# Designing a minibinder for a DinB-like protein

The target is a bacterial DinB-like domain-containing protein, possibly a single domain of a larger chain. The binding site spans several helices and the loops and short strands beside them, mixing charged side chains, histidines and hydrophobic patches.

Target sequence: MSEPPPLTLTQVAGLLRATAATLRAEADALGPDGLRWHPAPGEWCVNEVLGHIIEAERRGFAGRIREILDQPGKRLESWDVAQVARERRDCERDGLELLREFEELRDESVRLVLGLRPEQMELSGEHPLVGELRIVDLLHEWPHHDRNHVRQILANVQAYVWPHMGNAQRFSEVD

The starting binder has 65 residues, with two helices joined by a loop: MMSEEERRRRLKRELGRLIRRFIRLANQYEIAMSDPEDAVAYGRPLEEMMAEVLREIIKVWKKLQ

Here is the predicted structure of the unmutated complex.
Amino acid sequence: MSEPPPLTLTQVAGLLRATAATLRAEADALGPDGLRWHPAPGEWCVNEVLGHIIEAERRGFAGRIREILDQPGKRLESWDVAQVARERRDCERDGLELLREFEELRDESVRLVLGLRPEQMELSGEHPLVGELRIVDLLHEWPHHDRNHVRQILANVQAYVWPHMGNAQRFSEVD
Amino acid sequence: MMSEEERRRRLKRELGRLIRRFIRLANQYEIAMSDPEDAVAYGRPLEEMMAEVLREIIKVWKKLQ
């Protein structure tokens, strides 16, 4: 089986927009109290997932692409994900405000992606943990990373509704 | 006084709850391990939580045998 072709810039932009639309729909439906809810001790609330993707946008994807465009070959920095999450305290915040912040960042990111030129795809920087990262690598990692966190949010929604499913829970208990 | 049938139903419900939690933790672990910065931050804590839940799953499953 041959590999799928690389995404076009239009496809990347479309997948990035789709994430924001999905998160908006789920967050509006669940509401601020649901977005703060933890499925269990030590597990993230939805707001923490939103805060993580906001920081990944600034420090990772769009941020790293901008650094590479400005200084090709630049040493990229890693960031302390856990410390940033602790400092943000996202489960104490309004998740709809976090979503608006993400939507604004994502609009800027989509414009960045659609403005890229084919000759820029091979430009790269050096990441301290993984080595060379090309812009094309980041463009494919970005929708992958998005879907990882959409999965987390959907799993929180599933956990949120579960206690109220009554006998319908049995559908999931019988194989 | 609880019948054996009722006891088994309660154990199956508990097993289901533990399996769903394990699946959530495993999903979080897969996500963390797909990003080196996340792996450093959350890999070991998630491994510990998964191990604890797995031990509970085995305990409940044995009671159903």

All structures here, and all gains, losses and ties in binding, are computational estimates rather than measurements. Mutations always refer to the binder. Each design is built from and compared with the parent, the best design up to that point.

## The turn between the helices

E30A+S34G+P36K is predicted to bind more loosely than the parent. There, binder E30 forms a salt bridge with target R151, S34 hydrogen-bonds to target N148, and P36 rests against target L129 and V130. The variant has no reliable pose, so its contacts are unknown, though alanine and glycine cannot supply those polar side-chain bonds.

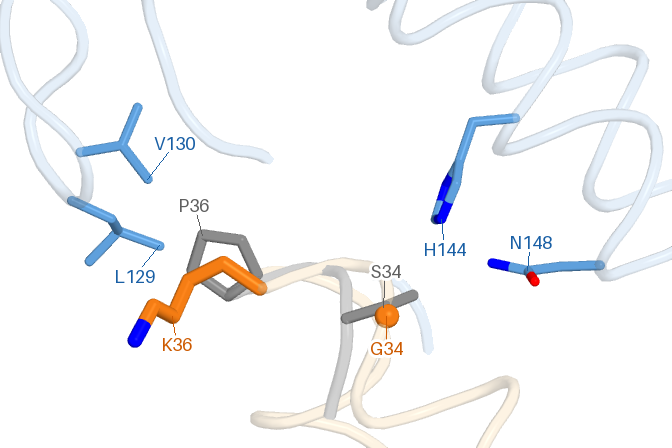
P36K and S34G near target L129, V130, H144 and N148, with old side chains gray, new ones orange and target residues blue. In every panel, a dashed line is a polar contact in that particular model; the text goes by what most predictions agree on, which may be fewer bonds.

With R24F+I31H+E37K, the modelled grip loosens sharply, and the binder again cannot be placed with confidence. In the parent, R24 pairs with target E43, I31 lies against target N148 and Q152, and E37 pairs with target R64 and hydrogen-bonds to target H127. Losing those charge pairs is a plausible cause, but no mutation can be singled out.

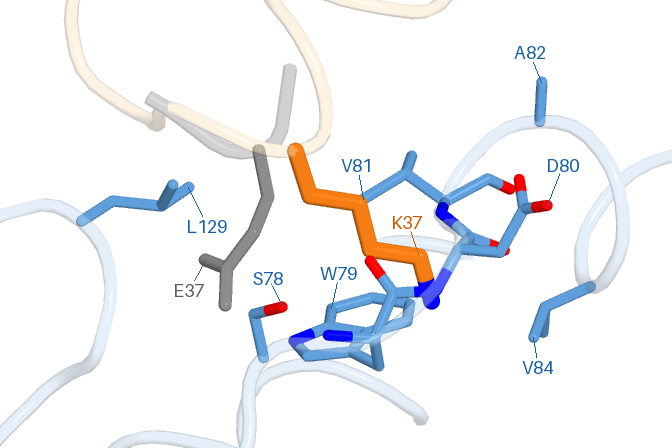
E37K, with the variant laid onto the parent's pose, near target S78, W79, V81 and L129.

## The target's histidines and R151

For G16N+D38E, predicted binding improves. Binder D38 only grazes target H52 and V81, whereas E38 packs against them and hydrogen-bonds to target H52, H145 and H149. The extra methylene probably brings the carboxylate within reach. N16 also meets target E173 and bonds to the V174 backbone, where glycine made no lasting contact, so both mutations may contribute. This becomes the parent.

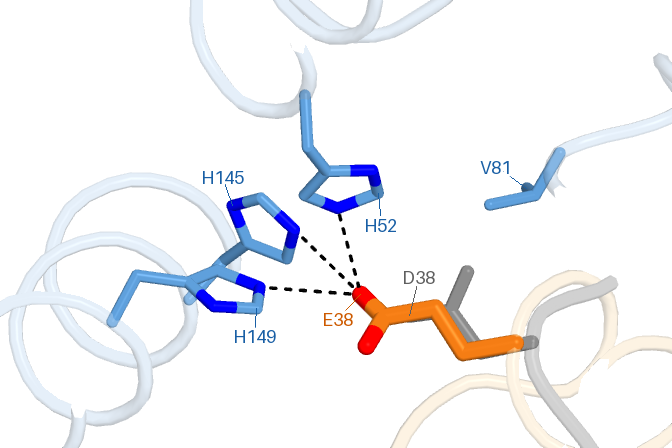
D38E beside target H52, V81, H145 and H149.

In the model, R17E+N27T+E38G leaves the binder worse at binding. Position 17 stays clear of the target, and position 27 still only brushes target R151. Glycine at 38 gives up the histidine bonds, the likeliest source of the loss.

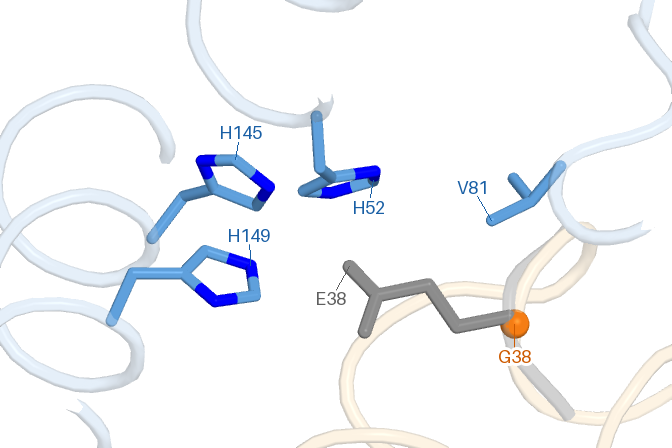
E38G beside target H52, V81, H145 and H149.

N27L is expected to bind more strongly. Leucine packs against target R151, which the parent's asparagine hardly reaches. An arginine has a hydrocarbon stretch below its charged tip, which may explain why a nonpolar neighbour suits it. Binder I19 and R24 also settle against target V174 and P39, respectively. N27L is carried forward.

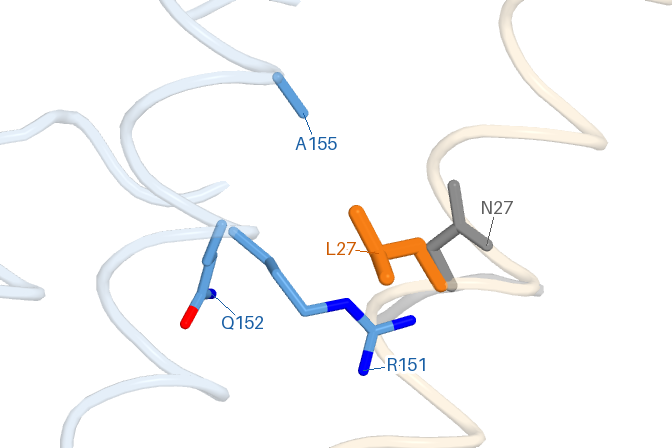
N27L beside target R151, Q152 and A155.

## The target's C-terminal end and the binder's periphery

A39K+V53T+W61R comes out as a tighter predicted binder and becomes the parent. Positions 39 and 53 make no lasting contact before or after. R61 skims target V174 and D175, which tryptophan did not, and binder P36 gains contact with target H127. A positive charge may suit the target's acidic tail, but these small changes do not clearly explain the gain.

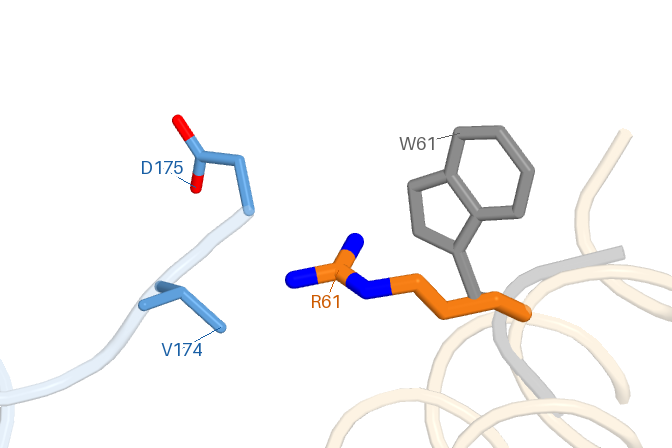
W61R near target V174 and D175.

The computed grip of N16H+R20E+R21L+R61K is much weaker. H16 trades target E173 and V174 for W162, which position 20 no longer touches. L21 loses the arginine's salt bridge to target E43, its bond to the P41 backbone and its contact with A40. K61 leaves the tail, and binder L25 leaves target E43. The damage is too widespread to assign to one mutation.

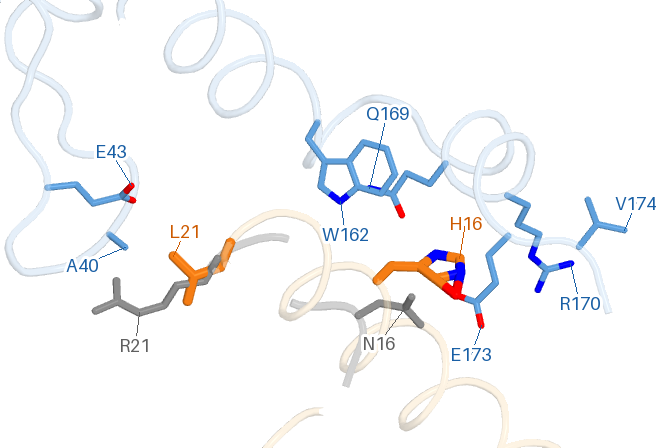
N16H and R21L with target A40, E43, W162, E173 and V174.

With L54Q, predicted binding stays about where it was. Neither side chain holds a contact with the target. Binder R61 gains a hydrogen bond to the target D175 backbone without evident benefit, and the parent stays.

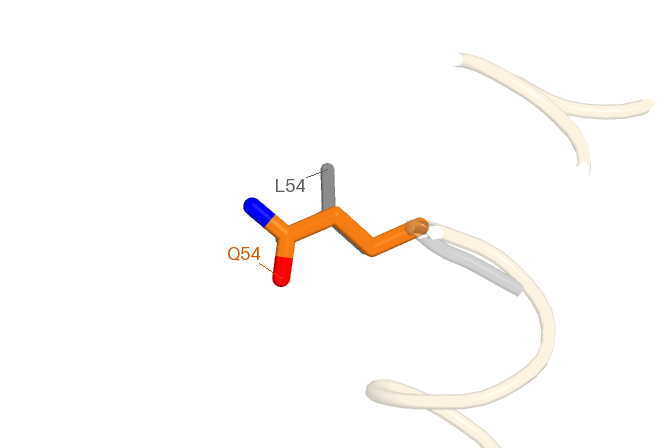
L54Q, with no target residue close enough to be drawn.

## Helix 2 and the surface around target V81

I23L+E38A+Y42L+R61W appears to make the modelled binding worse. Position 23 remains out of contact, and W61 loses touch with the tail. A38 cannot bond to the histidines, while L42 keeps target A82 but loses W44 and V81, suggesting that it covers this patch less well than a ring.

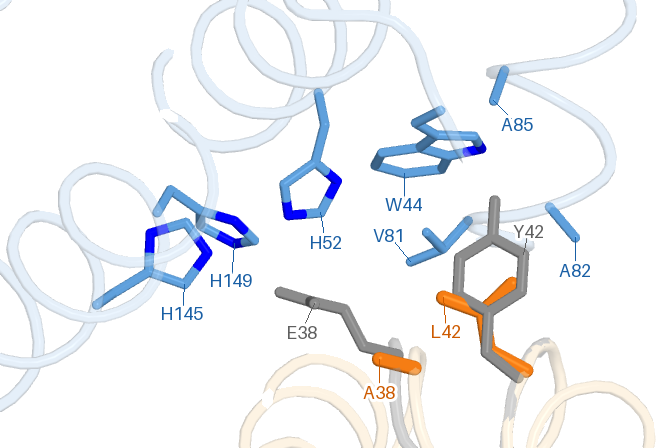
Y42L and E38A with target W44, H52, V81, A82, H145 and H149.

N16K+R20I+E37I is predicted to bind far less strongly and yields no trustworthy pose. It replaces the binder's contacts with the target tail and W162, along with E37, which in the parent pairs with target R64 and hydrogen-bonds to S78 and H127. Isoleucine can do neither, though its share of the loss is unknown.

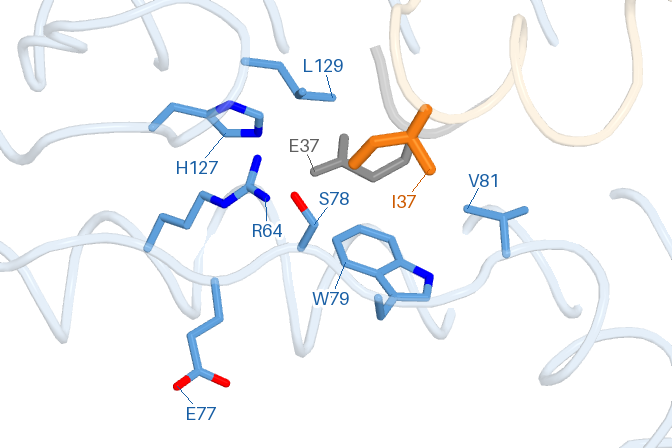
E37I near target R64, S78, W79, V81 and H127.

E37Y+E38Q is also a far looser binder in the prediction. Y37 spreads over target S78, W79, D80, V81 and L129 but loses the salt bridge and hydrogen bonds. Q38 keeps only target V81, despite matching glutamate in length. Broader packing apparently cannot make up for losing both carboxylates.

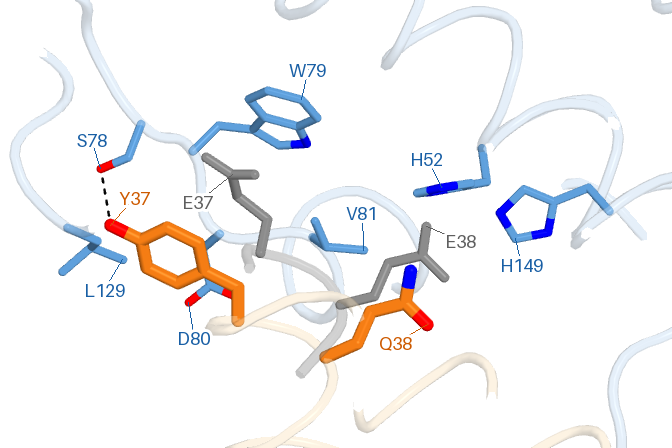
E37Y and E38Q with target H52, S78, W79, V81, L129 and H149.

## Packing along both helices

The modelled grip of I31F+A41R loosens greatly, with no dependable pose. In the parent, I31 fits against target N148 and Q152, and A41 against target A82. Both replacements are larger, so crowding is a reasonable guess.

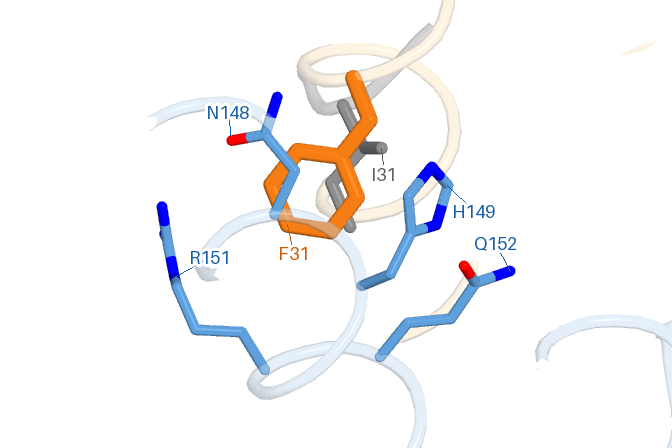
I31F near target N148, H149, R151 and Q152.

For L15F+R20L+R24Q+Q28N, predicted binding gets much worse. F15 and L20 keep their respective contacts with target V174 and W162. However, Q24 loses target P39 and the E43 salt bridge, and N28 bonds to target Q152 instead of E43. Binder L25 also leaves E43, and N16 and R21 lose their bonds to the target backbone. Helix 1 seems to lose much of its anchoring.

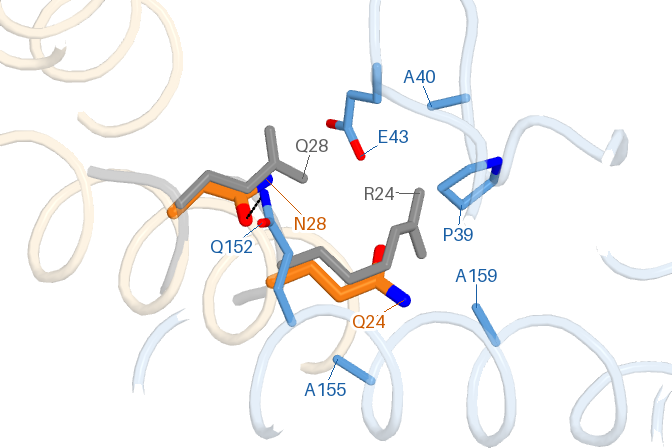
R24Q and Q28N with target P39, E43, Q152, A155 and A159.

## The histidine cluster and the W44 patch

In the model, E38T leaves the binder far worse off. Threonine still touches target V81 but makes none of glutamate's bonds to H52, H145 and H149. This lone mutation isolates the importance of position 38, where a short, neutral side chain seems a poor substitute.

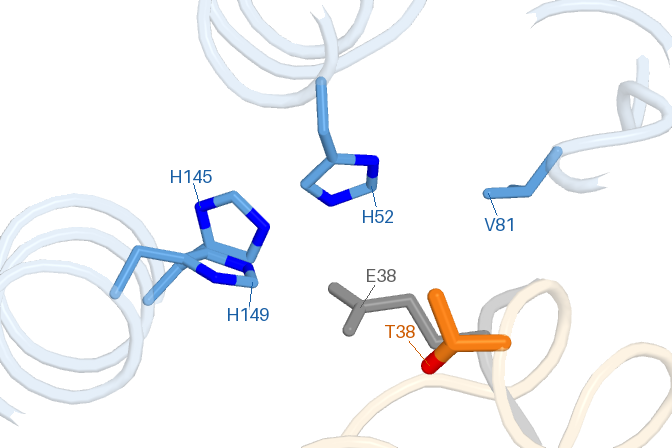
E38T beside target H52, V81, H145 and H149.

E5A+I19V+Y42F+E56K is expected to bind more strongly and becomes the parent. V19 packs against target V174, which I19 only grazes in the preceding parent. F42 keeps target W44, V81 and A82, so the tyrosine hydroxyl looks dispensable. Binder R24 adds packing on target E43, and R61 bonds to the target D175 backbone. Positions 5 and 56 stay out of contact, and no single mutation can take the credit.

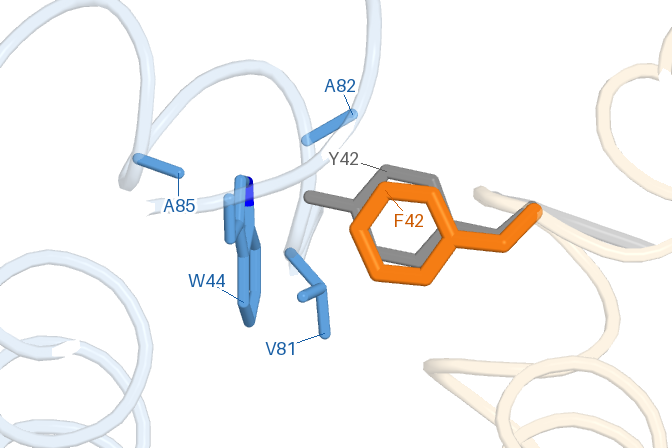
Y42F beside target W44, V81, A82 and A85.

E38F is predicted to be looser than the parent. The ring packs against target W44, H52, V81 and H149 but forms no hydrogen bonds to the histidines. Filling the space apparently does not replace glutamate's polar interactions.

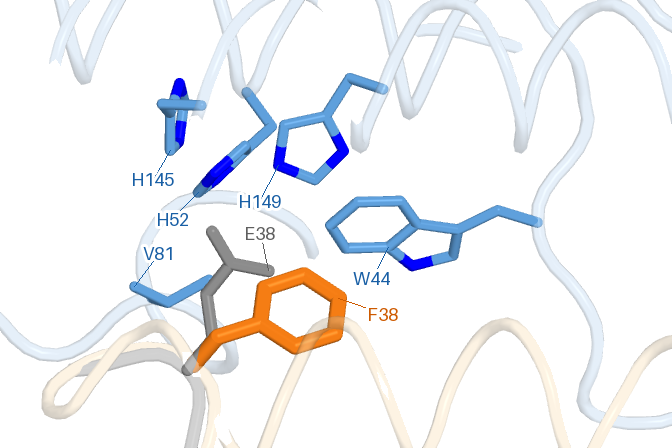
E38F beside target W44, H52, V81, H145 and H149.

## The complete interface

The best design carries E5A+G16N+I19V+N27L+D38E+A39K+Y42F+V53T+E56K+W61R. It has a confidently modelled interface and is predicted to bind far better than the start.

Final sequence: MMSEAERRRRLKRELNRLVRRFIRLALQYEIAMSDPEEKVAFGRPLEEMMAETLRKIIKVRKKLQ

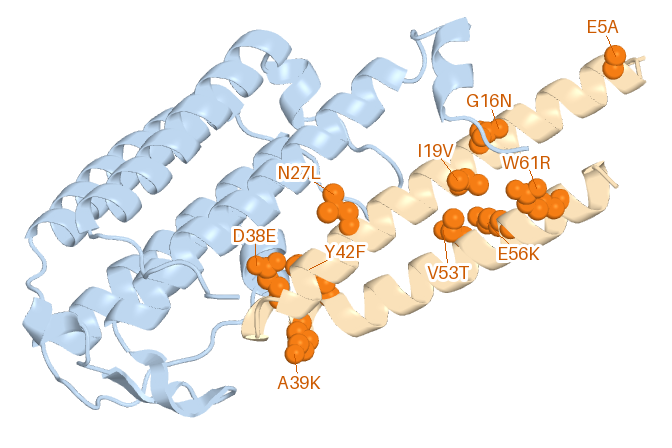
The final complex, with the target pale blue, the binder pale orange and side chains that differ from the start as orange spheres.

The predictions most clearly favor glutamate at binder position 38, reaching target H52, H145 and H149, and leucine at 27, against target R151. Single mutations support both choices.

The remaining preferences are inferred from combined mutations and contacts. On helix 2, the predictions favor E37 facing target R64, S78 and H127, a small residue at 41, and an aromatic ring at 42 over target W44, V81 and A82. Near the turn, they favor keeping E30, I31, S34 and P36. On helix 1, they favor R21, R24 and Q28 around target E43, R20 against target W162, and N16 with nonpolar residues at 15 and 19 along the target's tail.

The changes to avoid, by these predictions, are removing either carboxylate at 37 and 38, stripping the arginines that face target E43, and enlarging 31 and 41 together.